Substitutions in a minibinder against a halobacterial DUF4166 protein

The target was a DUF4166 domain-containing protein from Halobacteria.

Target sequence: MNSVFERALGPAYADLHPAIQERYALTSTDNRRCVGHGQMRSIKRNRLALPVLWAGTNRNLLFPETGTDVPFQVRTVPFDENGVESVAYIRWFDVGPGRRFDAYMQYDEERDCIVDVLGTYRTLHTELRLTATSTGALHIETGDQWFVYGHRSIAIPKPLRADVNVTERYDDDRDRFEIAVAISNPLVGFVFGYDGWFTVEYEESPGLRSEDAPANVGDLR

Starting binder sequence: DDDDDDDDDFTPEEIKKEIIAFLMLYLFKFLDYIADYADKYRRSSDDDDDDDDEEEEELEDFADRLIERLFREFLKLIKKILKRQ

Computed backbone of the complex, before any changes:
Amino acid sequence: MNSVFERALGPAYADLHPAIQERYALTSTDNRRCVGHGQMRSIKRNRLALPVLWAGTNRNLLFPETGTDVPFQVRTVPFDENGVESVAYIRWFDVGPGRRFDAYMQYDEERDCIVDVLGTYRTLHTELRLTATSTGALHIETGDQWFVYGHRSIAIPKPLRADVNVTERYDDDRDRFEIAVAISNPLVGFVFGYDGWFTVEYEESPGLRSEDAPANVGDLR
Amino acid sequence: DDDDDDDDDFTPEEIKKEIIAFLMLYLFKFLDYIADYADKYRRSSDDDDDDDDEEEEELEDFADRLIERLFREFLKLIKKILKRQ
Repeated sequence: MNSVFERALGPAYADLHPAIQERYALTSTDNRRCVGHGQMRSIKRNRLALPVLWAGTNRNLLFPETGTDVPFQVRTVPFDENGVESVAYIRWFDVGPGRRFDAYMQYDEERDCIVDVLGTYRTLHTELRLTATSTGALHIETGDQWFVYGHRSIAIPKPLRADVNVTERYDDDRDRFEIAVAISNPLVGFVFGYDGWFTVEYEESPGLRSEDAPANVGDLR
Repeated sequence: DDDDDDDDDFTPEEIKKEIIAFLMLYLFKFLDYIADYADKYRRSSDDDDDDDDEEEEELEDFADRLIERLFREFLKLIKKILKRQ
């Protein structure tokens, strides 16, 4: 069985650094999760976006706190949601009261890509486009975005979209992962971002645990 | 024109961006509200009464038009804000 990331990248998956290939190859039938621990060297946000960061989404998305050398944890948790191969990507940052930044991803057969499902009642859907860089890093950027209500959906106009860029690479010299995340919007510019490093362990995971939910995916609220 | 304004804190462009961010926040909060009502109506009108696909479709058609109108009017407002100098 191929992971959602293997399916999204197709043949290009083999171009990723071996450590990244291992980290993203987990499926719901593997009964394993990847747990990363490290530090974000920098967490930044645009002060002009503070209203969005404070009140705009659920509490497990963006946050207003900044910092340097912030303790960080990331969990990559494959699970089956009613027959759909899914991955929870759960980040924790030691700022403020402890902040989370959760993503729940599924492979969409019709779009032939990963879709990130966000928002109350799963109303925000975002296409993720994955590439392997020439140096073996994983690059993720957002594509089309749409709003879902009832049985309908409507495309979000480009000026209103969140542009997300993620680069994850493996540093062979330091034997660790490096990640950089930048979120912007065409009208506002830079909104939120962080960069840093982490190392990983793999542990048994029979799917989601209570600490992996209650994200804003499924029956949360 | 002399410096009667308090321009120590934000530039005019920064003020425009903050206003736009604030408006964007409330636009998406309102969209979530629309989606929440559509979802609650669907669930509360289970097959006990008159499970009429036509009524659900009419609600979704209304939501389609409302959301399209909201996006259009919002972008007009943003364009107006950005042209003020």

All structures and binding outcomes described here were predicted by computation, and none was measured.

In the first step, the binder received Glu18Tyr+Glu56Arg and was predicted to bind more strongly. In its first helix, Glu18 had touched target Leu48, whereas Tyr18 also reached Pro51. In its second, Arg56 kept a hydrogen bond to target His151 and additionally lay against that residue. Broader packing probably helped, although neither substitution was tested alone. This variant became the running best.

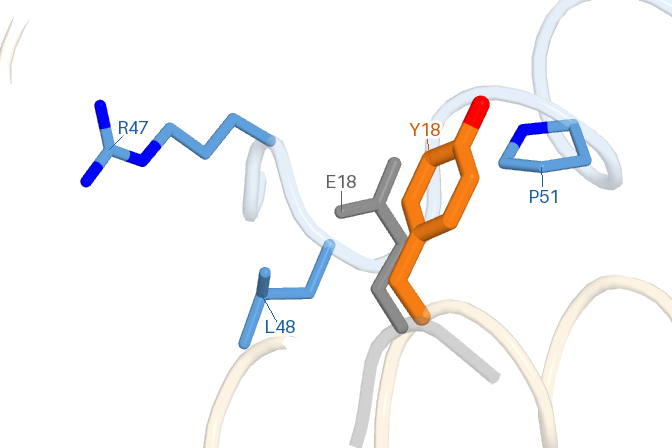
Glu18Tyr beside target Arg47, Leu48 and Pro51, with the old side chain gray, the new one orange and target residues blue. Here and below, any dashes link polar atoms that lie close in one sampled model; the text goes by what most predictions agree on, which may be fewer bonds.

After Glu57Trp+Asp61Tyr, the binder showed a large loss in predicted affinity. Asp61 had formed a salt bridge with target Arg152, which Glu57 only grazed. The variant could not be placed reliably on the target, so its contacts were unknown, but removing two carboxylates beside an arginine was a plausible cause. It was discarded.

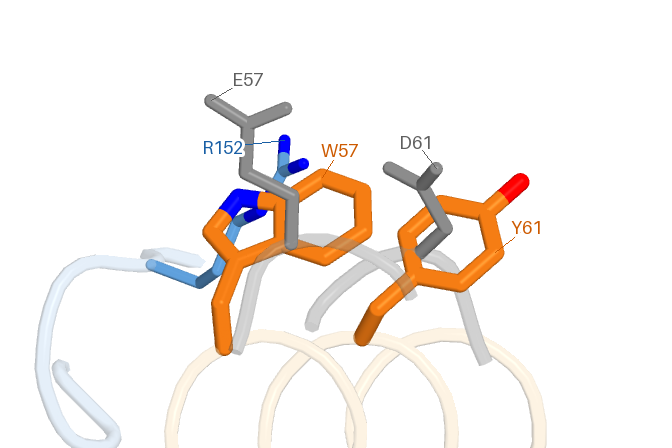
Glu57Trp+Asp61Tyr beside target Arg152.

Ala38Gln+Asp46Tyr amounted to a severe downgrade in modelled binding and was also dropped. Ala38 had lightly touched target Tyr149 and Gly150, while Asp46 had no lasting contact. No dependable complex emerged. Glutamine may have fitted poorly in place of alanine, but the earlier contacts did not explain so large an effect.

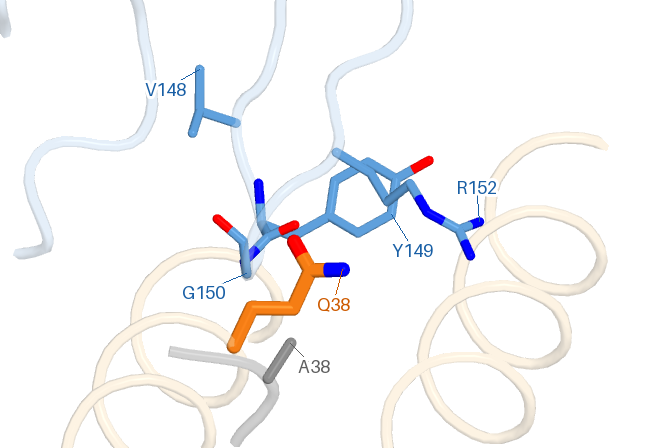
Ala38Gln, overlaid on the earlier design's pose, with target Val148, Tyr149, Gly150 and Arg152.

The Phe10Arg+Ile78Val variant was expected to bind about as tightly as the running best. Phe10, in a binder loop, had rested on target Arg47 and Leu48. Arg10 made no persistent contact, and the salt bridge from binder Glu14 to Arg47 disappeared too. Val78 still met target Leu187, as isoleucine had. The loop contacts therefore seemed dispensable, but neither substitution was kept.

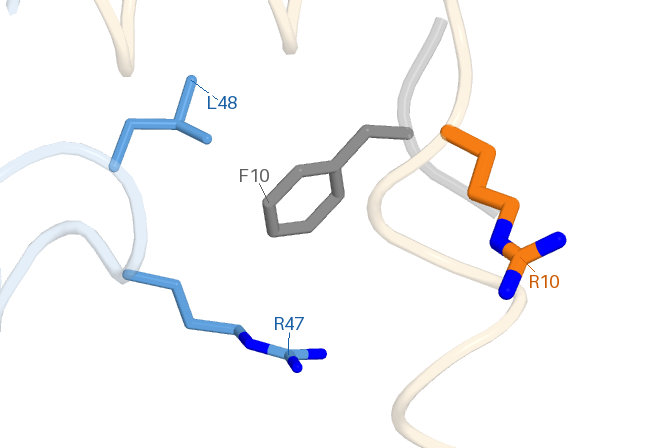
Phe10Arg near target Arg47 and Leu48.

The Asp36Val+Phe71Trp mutant looked like a major setback in the prediction. Asp36 had no regular partner, but Phe71 had nestled among target Ile154, Ile156, Pro157 and Leu160. The larger indole may have overfilled this hydrophobic patch, though the variant gave no trustworthy binding geometry and an effect of Val36 could not be excluded. The running best stood.

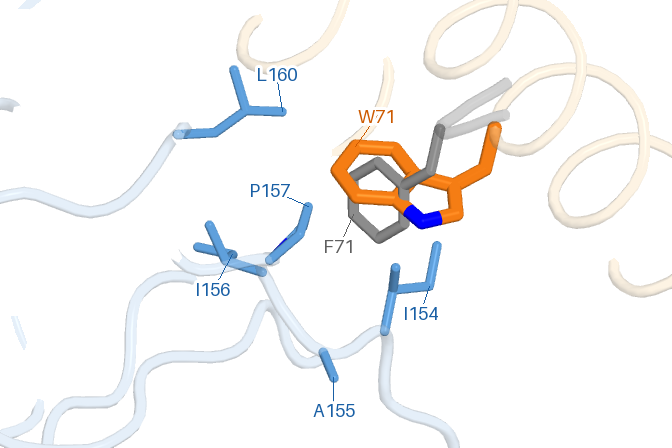
Phe71Trp with target Ile154, Ala155, Ile156, Pro157 and Leu160.

For Tyr33Phe+Phe71Tyr, computed affinity was compromised. Binder position 33 made no sustained contact with either ring. Tyr71 retained target Ile154, Pro157 and Leu160 but lost Ile156, and binder Leu75 parted from Leu160. A hydroxyl is costly to bury without a partner, so this rejected pair, like the preceding one, suggested that the patch preferred phenylalanine.

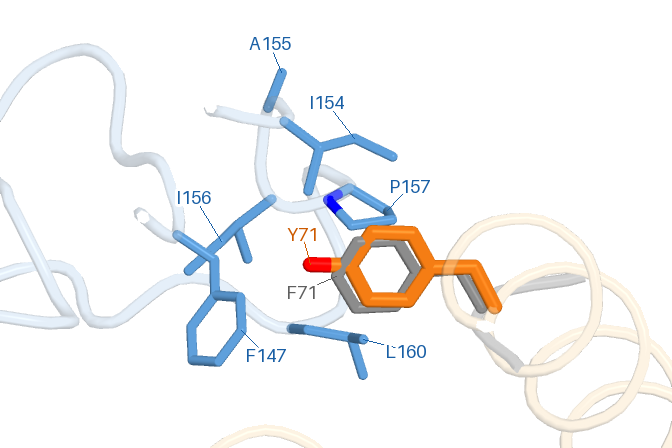
Phe71Tyr with target Phe147, Ile154, Ala155, Ile156, Pro157 and Leu160.

With Ala21Ser+Ala38Val, the binder was predicted to hold the target more strongly. Ala21 had only skimmed target Leu48, Ala49, Val52 and Val188. Ser21 formed a hydrogen bond to the backbone of Leu48 and pressed against Pro51. Val38, like alanine, merely brushed target Tyr149 and Gly150. A small hydroxyl satisfying a backbone group was the likelier source of the gain, though it was not isolated. Both substitutions joined the running best.

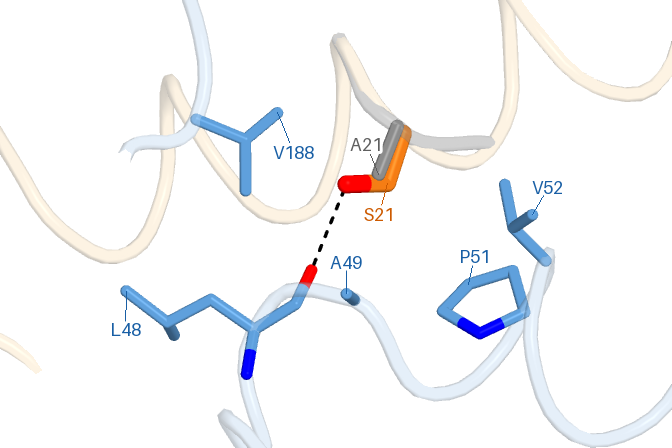
Ala21Ser among target Leu48, Ala49, Pro51, Val52 and Val188.

After Asp5Leu+Leu31Ala, predicted affinity fell far below that of the new running best. Binder position 5 had no stable contact before or after. Ala31 still touched target Phe147, as Leu31 had, but binder Asp32 now met that ring too, and binder Phe28 lost target Leu124. Shortening the leucine probably loosened the central hydrophobic packing. The pair was not retained.

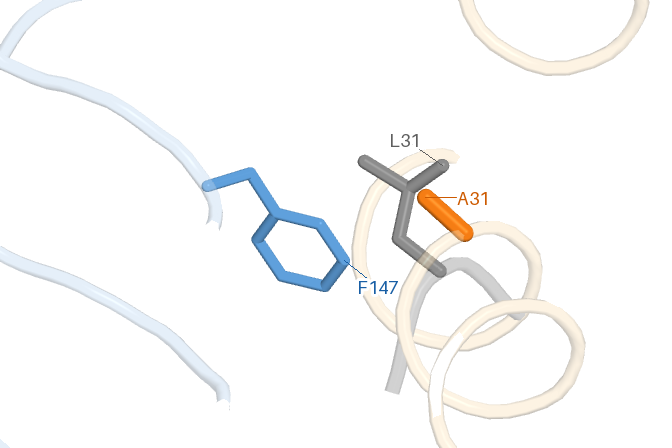
Leu31Ala beside target Phe147.

Ser21Phe+Asp32Gln represented a steep downgrade in computed binding and was set aside. It removed the serine hydroxyl bonded to target Leu48, along with a carboxylate that had paired with target Arg59 and hydrogen-bonded to Thr123. No reliable complex was obtained. Crowding at position 21, loss of charge at position 32, or both could have been responsible.

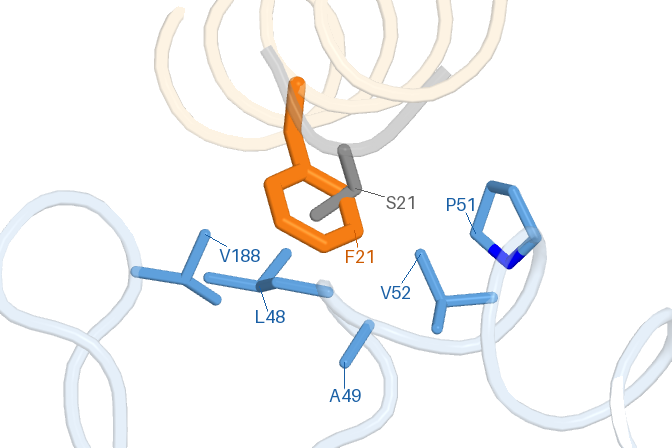
Ser21Phe, overlaid on the earlier design's pose, with target Leu48, Ala49, Pro51, Val52 and Val188.

The Glu57Gln+Leu59Val variant was modelled as binding roughly as tightly as the running best, which stayed in place. Gln57 grazed target Arg152 just as glutamate had, and neither residue at position 59 engaged the target steadily. Binder Phe28 lost target Leu160 without evident cost. Since the charge at position 57 seemed unnecessary, the loss in the second step more likely came from replacing Asp61 or adding aromatic bulk.

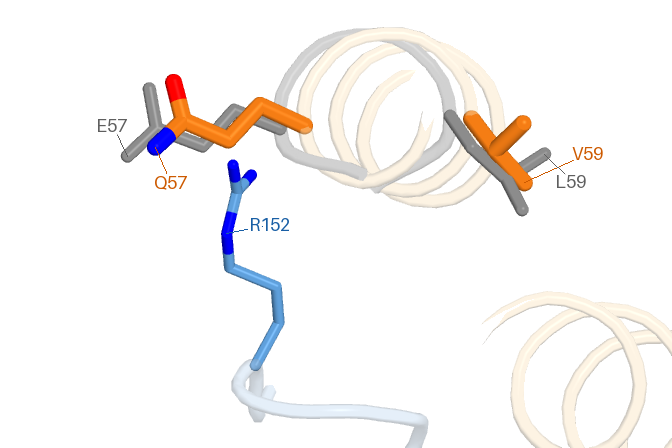
Glu57Gln+Leu59Val with target Arg152.

The Asp4Phe+Glu14Gln mutant looked like an even trade in predicted binding and was not adopted. Binder position 4 remained without a steady partner. Gln14 kept the contact with target Leu48 but gave up the salt bridge to Arg47. Exposed ion pairs often contribute little because water competes for both charges, which may have applied here.

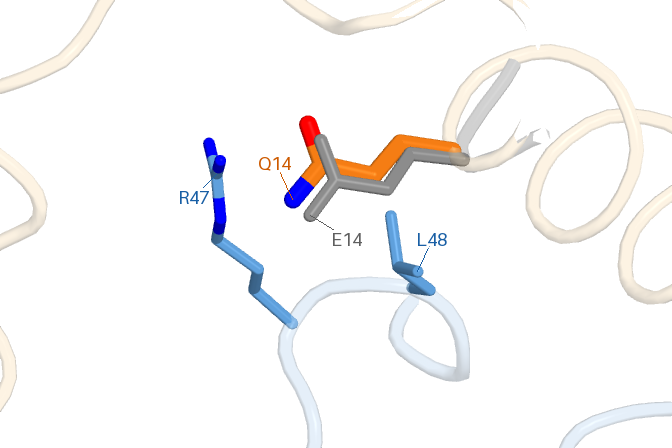
Glu14Gln beside target Arg47 and Leu48.

For Leu25Ala+Lys29Phe, expected affinity was essentially unaltered. Leu25 had lain against target Pro51 and Ala55, whereas Ala25 met Pro51 and Val52. Phe29 removed a positive charge near target Arg59 but scarcely touched it. Binder Glu14 and Leu75 also lost their links to target Arg47 and Leu160, respectively. Relief of repulsion may have offset poorer packing, or neither mattered much. The running best was unchanged.

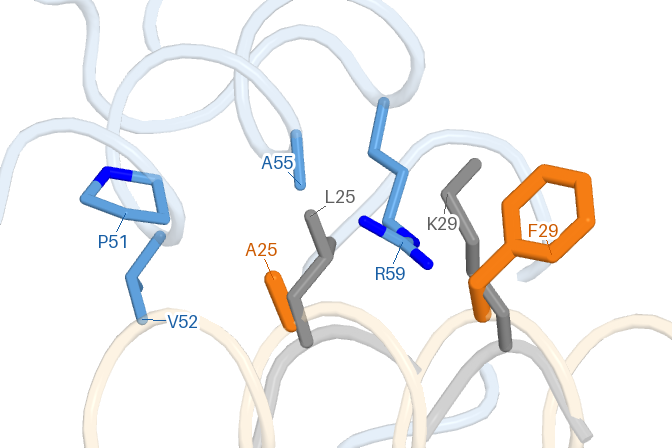
Leu25Ala+Lys29Phe with target Pro51, Val52, Ala55 and Arg59.

Given Arg56Met+Leu75Met, the binder was predicted to bind about as strongly as before. Met56 lay against target His151 without arginine's hydrogen bond, suggesting that packing sufficed there. Met75 kept target Pro159 and Leu160 while losing Pro157, so another flexible nonpolar side chain seemed acceptable. Neither was carried forward.

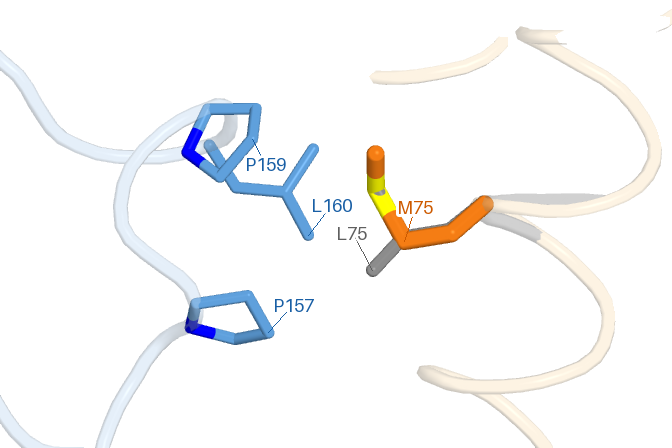
Leu75Met beside target Pro157, Pro159 and Leu160.

After Lys17Arg+Arg42Lys, the binder showed near parity in computed affinity with the running best, and did not replace it. Arg17 kept target Leu48 but lost Val188, while Lys42 preserved the contacts with target Gly150 and His151. Both exchanges conserved a long, positively charged side chain, which probably explained the tolerance.

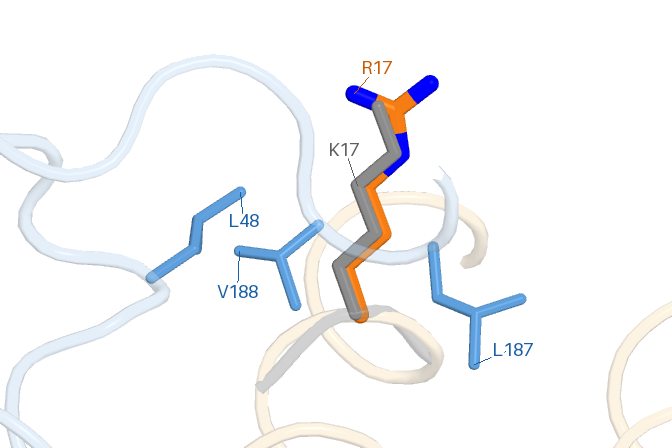
Lys17Arg near target Leu48, Leu187 and Val188.

Asp6Leu+Val38Trp counted as a downgrade in modelled binding and was rejected. Leu6 settled on target Arg47 and Leu50, and Trp38 on Tyr149 and Gly150, where their predecessors had made only glancing contact. Binder Asp64 also gained a backbone hydrogen bond with Tyr149. However, binder Leu25, Phe28 and Ala35 lost target Ala55, Leu160 and Tyr149, respectively. The added bulk may have displaced the first helix, costing more than the new contacts repaid.

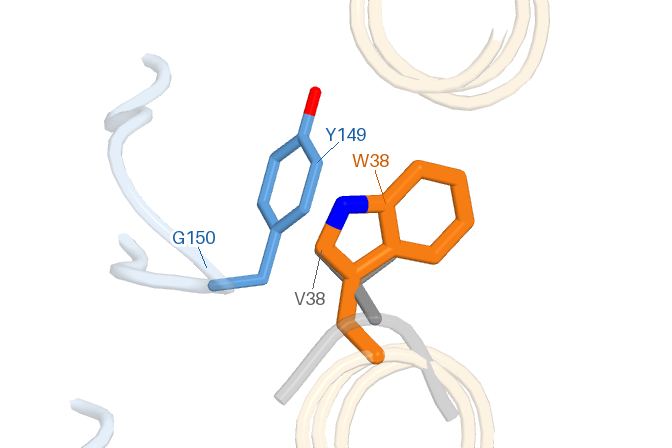
Val38Trp beside target Tyr149 and Gly150.

The Glu14Met+Lys17Ile variant was expected to bind less tightly than the running best. Both positions still touched target Leu48, and Ile17 kept Val188, but the salt bridge to Arg47 vanished. Binder Phe10, Leu25 and Phe28 lost target Arg47, Ala55 and Leu124, respectively. Because that bridge had been expendable earlier, disturbed packing along the helix, perhaps from the branched isoleucine, was the more plausible cause. The pair was left out.

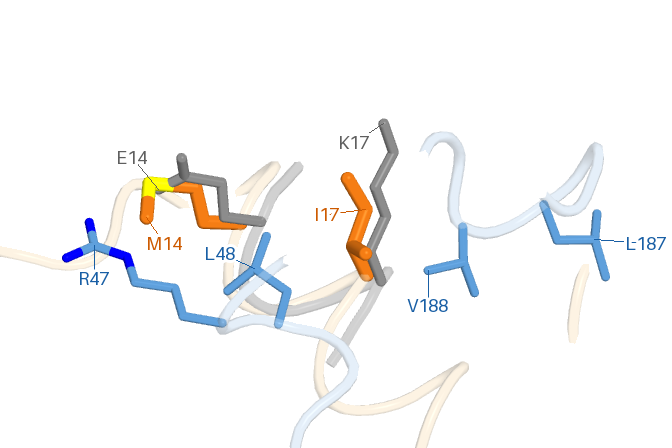
Glu14Met+Lys17Ile with target Arg47, Leu48, Leu187 and Val188.

The best design overall thus carried Glu18Tyr+Ala21Ser+Ala38Val+Glu56Arg. It was predicted to bind far better than the starting design, with a confidently modelled interface.

Final binder sequence: DDDDDDDDDFTPEEIKKYIISFLMLYLFKFLDYIADYVDKYRRSSDDDDDDDDEEREELEDFADRLIERLFREFLKLIKKILKRQ

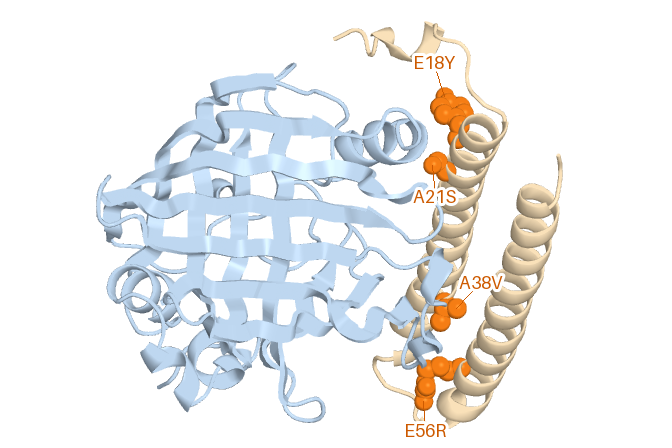
The final complex, with the target pale blue, the binder pale orange and side chains that differ from the start as orange spheres.

The predictions favored a hydrophobic core in which binder Leu31 met target Phe147 and binder Phe71 covered target Ile154, Ile156, Pro157 and Leu160, with binder Phe28, Ile67 and Leu75 alongside. Acidic residues bordered it: binder Asp32 faced target Arg59, and binder Glu60, Asp61 and Asp64 faced target Arg152. Near target Leu48 and Pro51, the preferred binder had an aromatic residue at 18 and a small hydrogen-bonding one at 21. It also had a compact residue at 38 and a long one at 56, against target His151.

Since substitutions came in pairs, these individual preferences remained inferences. The predictions tolerated the loss of contacts with target Arg47 and conservative changes at binder positions 42, 75 and 78. They disfavored variants that shortened Leu31, enlarged Phe71 or made it polar, removed the charge at 32 or 61, put large side chains at 21 or 38, or made both 14 and 17 nonpolar.